User: A histidine on one of the target's helices sits amid several aromatic rings of this minibinder. The target is leucine-responsive regulatory protein.

Target: MIQIDSIDRAIVNALQENGRLTNAELAAGVNLSPSACLRRVRLLEESGLIQKTVALLDPQLAGVPGTAYVFVTLEGQGRAALDAFERAIRHVPEITECYLLAGQHDYLMRVVYHDSSDLERLHTEILTPLPGVVRVQSTLTLRTVKRTTKLPV

Starting binder: GYPSYTREEVLEYASKRPPTLQRTVLDLLAYFDETHDDDDDEEEREFFLWFVMDLMKKWDRRQQQ

How do they meet?

Model: The binder's second and third helices cover that histidine, H91, and a neighbouring stretch from R121 to P131. Residues numbered above 65 are always the target's. Every structure and binding effect here is computed, not measured. Each step alters the incumbent, the best design so far.

User: Should I expect T24L+L28F+E44A+F47Q to boost binding?

Model: No, a steep decline is predicted, with no reliable pose. The substitutions remove T24's hydrogen bonds to R121 and E125, E44's salt bridge to R87, and F47's ring against A84, R87, A88 and H91, while enlarging L28. The blame can't be apportioned.

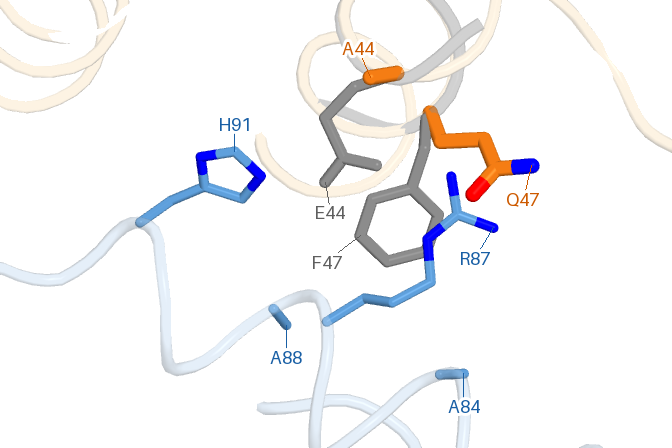
F47Q and E44A overlaid on the incumbent's pose near A84, R87, A88 and H91, with old side chains gray, new ones orange and target residues blue. The close-ups each come from a single predicted structure, whose polar contacts are dashed; some don't hold up in repeat predictions, and the text doesn't count them.

User: What's the likely effect of L28F+F51L?

Model: Likely a large loss. F28 reaches H91 and I126 as well as V92, but L51 gives up V92 and L130, and F47 leaves A84. Moving the ring from 51 to 28 may fit this hydrophobic patch poorly.

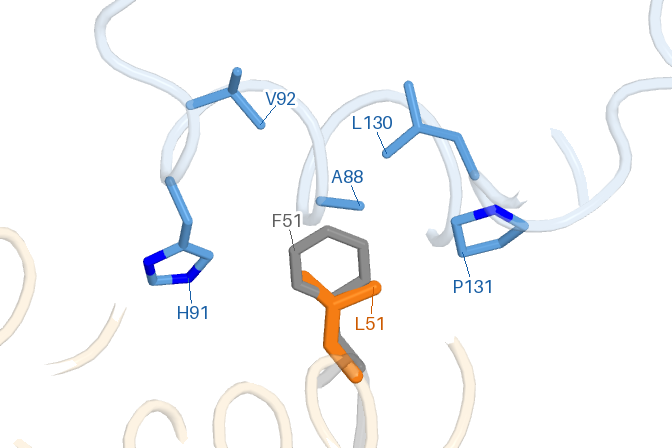
F51L with the target's A88, H91, V92, L130 and P131.

User: Is binding lost with T20S+E46T?

Model: No, the prediction is a gain, making this the incumbent. S20 keeps threonine's hydrogen bond to E125, and position 46 has no lasting target contact either way, so the contacts don't explain it.

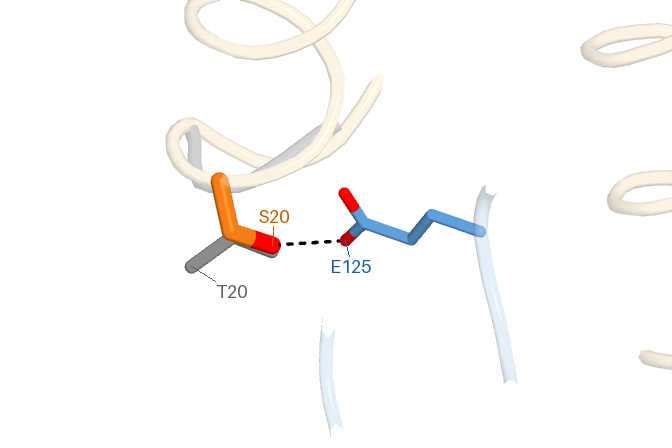
T20S beside the target's E125.

User: Should I expect Y2M+K58L to boost binding?

Model: No, expect a sharp decline, with no dependable pose. Y2 only grazes A84 and R87, whereas K58 rests on P129 and hydrogen-bonds to its backbone. Leucine's side chain can't make that bond, a plausible cause.

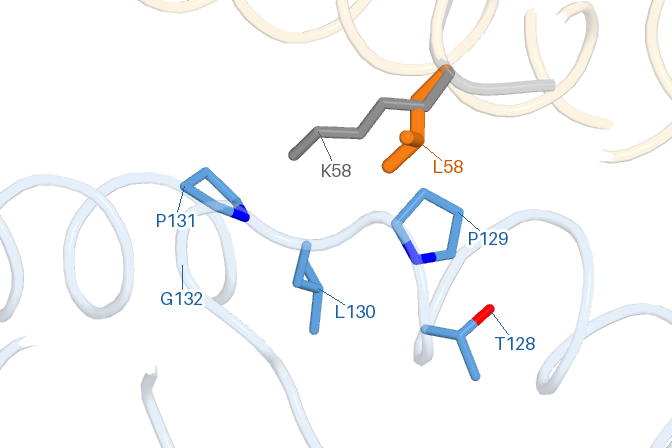
K58L overlaid on the incumbent's pose beside target residues T128 to G132.

User: What's the likely effect of L28F+F47L?

Model: Likely a large loss, and the pose is uncertain. Position 28 grows bulkier beside V92, while 47 loses the ring spanning A84 to H91. Hydrophobic character alone seems insufficient; shape probably matters too.

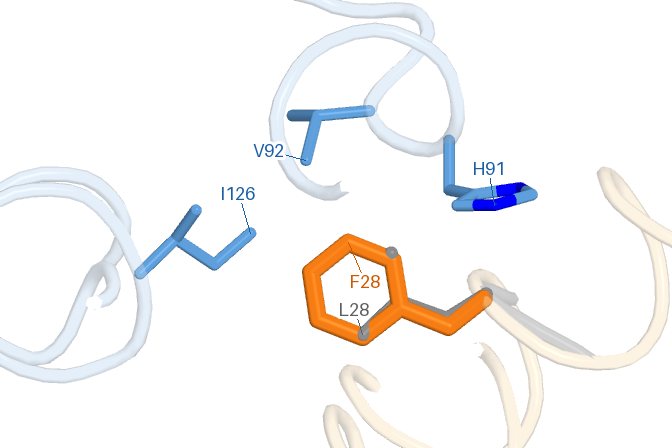
L28F overlaid on the incumbent's pose near H91, V92 and I126.

User: Is binding lost with S20F+K58F?

Model: Yes, predicted binding falls sharply. F20 lies against E125 and F58 against T128 and P129, each replacing a hydrogen bond with packing. L21's backbone bond to E125, T24's bond to R121 and L28's contact with V92 also go, suggesting that the second helix shifts.

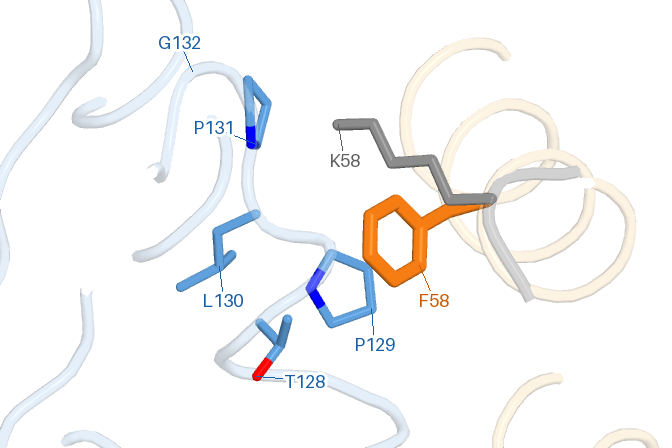
K58F beside target residues T128 to G132.

User: Should I expect F47Y+L55V to boost binding?

Model: No, expect a decline. Y47 keeps most of the ring's packing and adds hydrogen bonds to the A84 and A88 backbone, while the shorter V55 still touches P129. Burying a hydroxyl or trimming the leucine may cost more than those bonds return.

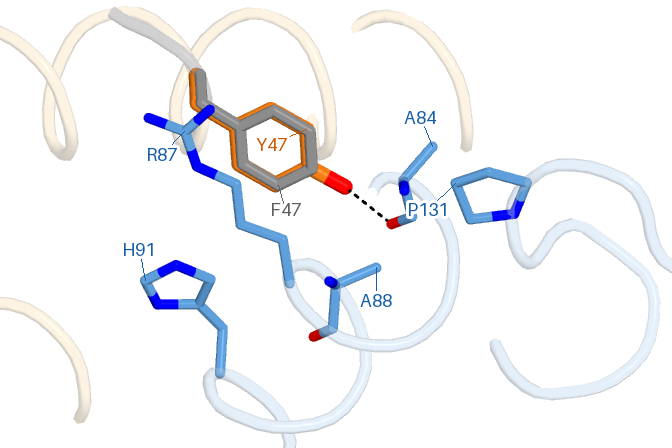
F47Y with the target's A84, R87, A88, H91 and P131.

User: What's the likely effect of L28M+E44V+F47H+L55A?

Model: Likely a heavy loss, with no convincing pose. Valine can't reproduce E44's bonds to R87 and H91, histidine makes the ring at 47 polar, and alanine offers P129 less surface. Methionine also alters the side chain facing V92, so no single cause stands out.

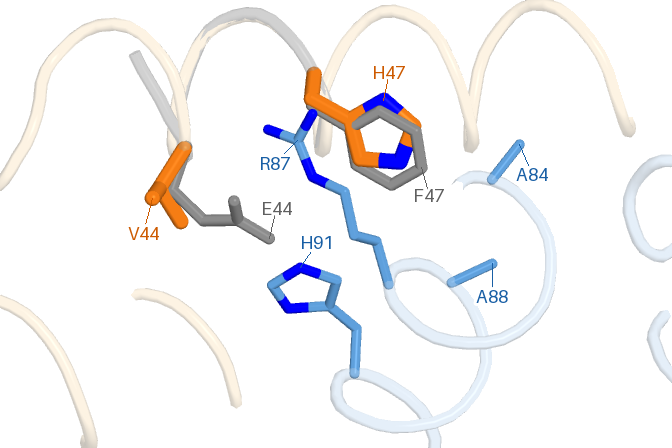
F47H and E44V overlaid on the incumbent's pose near A84, R87, A88 and H91.

User: Is binding lost with S20E+L21Y+E43Q+F48Y?

Model: Yes, the modelled decline is large. E20 brings a like charge near E125 and loses serine's hydrogen bond, while Y21 packs there without L21's backbone bond. Q43 still just brushes R87, and Y48 stays on H91. New contacts from W59 and R62 apparently can't compensate.

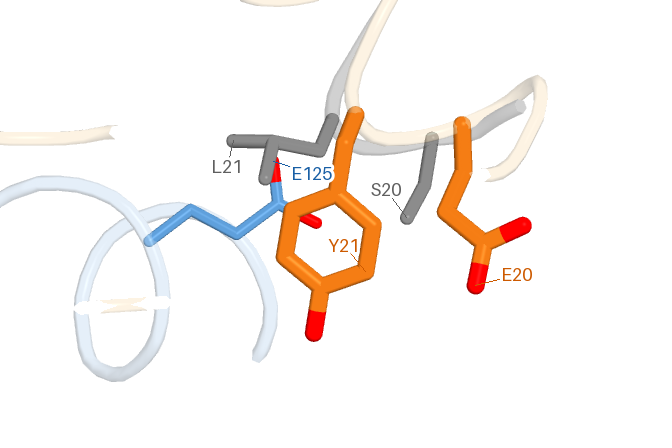
S20E and L21Y around the target's E125.

User: Should I expect F32K+K58F to boost binding?

Model: No, expect a major decline. K32 still touches H91, but without an aromatic face. F58 again exchanges the backbone bond to P129 for packing, and R62 loses its bond to T128. The target's loop may need a hydrogen-bond donor at 58.

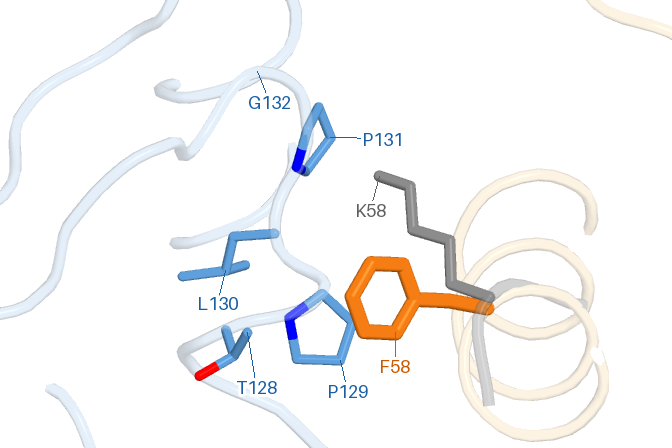
K58F next to target residues T128 to G132.

User: What's the likely effect of Y13F+F32Y+W59Y+R62L?

Model: Likely a gain, and this becomes the incumbent. Y59 settles on T124 and E125, where tryptophan had no lasting contact. L62 trades a hydrogen bond to T128 for packing on T128 and P129, and L55 reaches I126. K58's backbone bonding moves from P129 to T128, L130 and V133. Y32 stays on H91, and F13 stays off the target. Broader packing around the loop may be responsible, though no substitution is isolated.

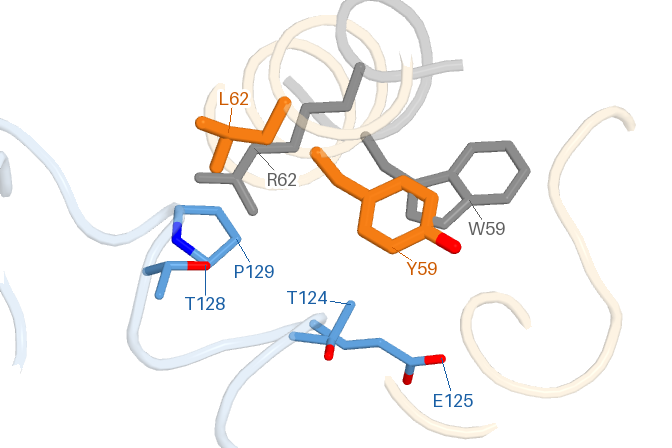
R62L and W59Y with the target's T124, E125, T128 and P129.

User: Is binding lost with D37A+D39I?

Model: No, it's predicted to be about the same, so the incumbent stays. Both positions lie in a binder loop without steady target contact, where their charges seem dispensable.

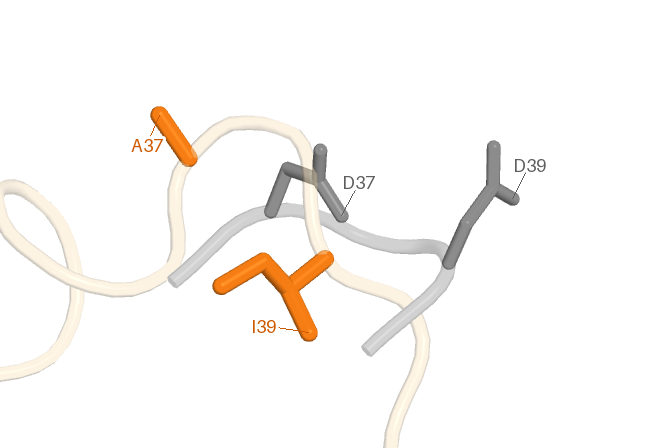
D37A and D39I, with no target residue close enough to draw.

User: Should I expect D38G+E42P to boost binding?

Model: No, expect no real change, and the incumbent stands. Glycine loosens that loop and proline restricts the backbone early in the third helix, but neither position engages the target before or after.

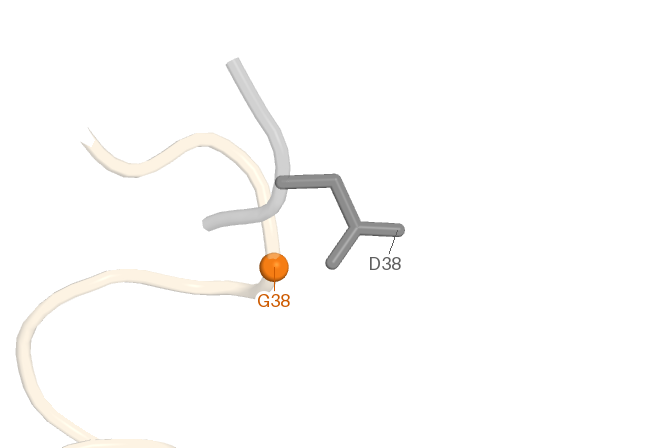
D38G, with no target residue near enough to show.

User: What's the likely effect of L21P+E44L+F48H+Y59R?

Model: Likely a severe loss, with no trustworthy pose. Proline lacks the backbone NH that L21 probably offers E125, and leucine can't form E44's salt bridge to R87. F48's ring on H91 turns polar, and Y59's ring on T124 and E125 disappears. Any of these could contribute.

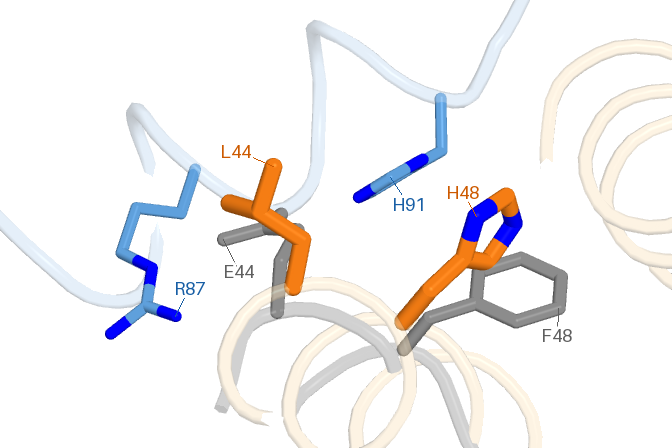
E44L and F48H overlaid on the incumbent's pose near R87 and H91.

User: Is binding lost with L28Y+K58D?

Model: Yes, predicted binding declines. Y28 extends beyond V92 to P93, E94 and I126, hydrogen-bonding to E94, and L55 gains L130. D58 still touches P129 but loses lysine's bonds to T128, L130 and V133. A carboxylate can't donate to backbone carbonyls, which may outweigh the added contacts.

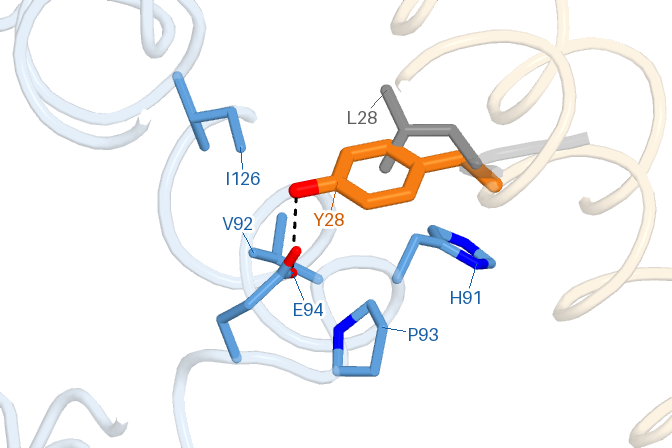
L28Y with the target's H91, V92, P93, E94 and I126.

User: Should I expect Y32F+T46E+D54N+L62R to boost binding?

Model: No, expect a decline. R62 hydrogen-bonds to the T128 and V133 backbone but gives up leucine's packing on P129. F32 remains on H91, E46 stays off the target, and N54, like aspartate, only skims P129 and P131. Lost packing is a possible cause, but three retained substitutions are reversed together.

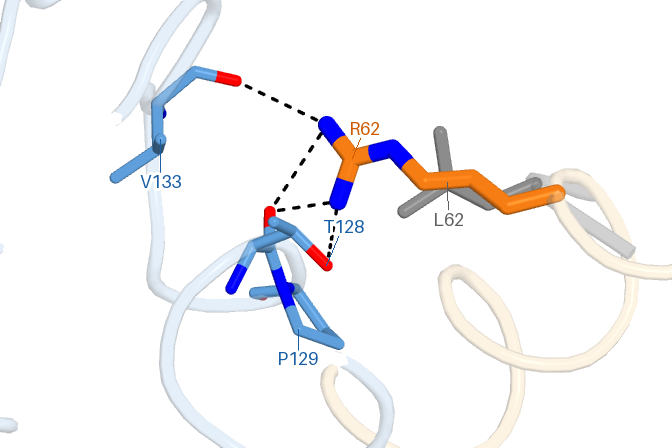
L62R with the target's T128, P129 and V133.

User: Which design comes out best?

Model: The one carrying T20S+E46T and Y13F+F32Y+W59Y+R62L. It is predicted to bind far better than the start, with a confidently modelled interface.

Final binder: GYPSYTREEVLEFASKRPPSLQRTVLDLLAYYDETHDDDDDEEERTFFLWFVMDLMKKYDRLQQQ

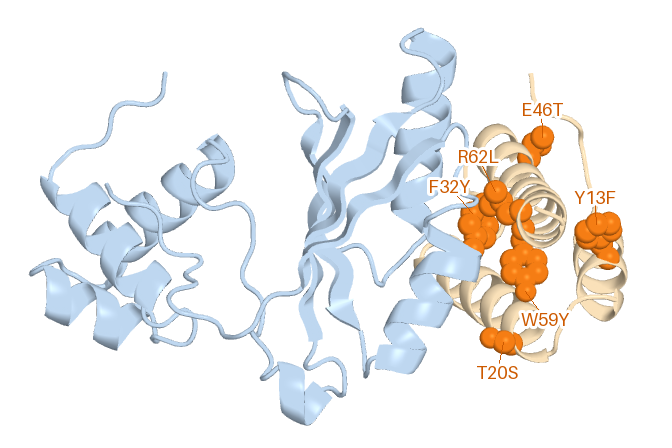
The whole final complex, target pale blue and binder pale orange, with side chains that differ from the start as orange spheres.

User: What does this target want from a binder?

Model: The predictions favor aromatic rings around H91, from Y31, Y32, F47, F48 and F51, with W50 on P131 and a leucine at 28 against V92. Beside them, acidic E43 and E44 pair with R87. At E125 they favor small hydroxyl side chains at 20 and 24, plus L21's backbone bond and Y59's ring. The loop around P129 suits leucines at 55 and 62, with lysine at 58 bonding to its backbone.

They disfavor designs that replace F47, E44 or K58, put a ring at 28, or place bulk or negative charge at 20. Those substitutions always come with others, so each warning is an inference. Binder positions 37 to 39 and 42 appear tolerant.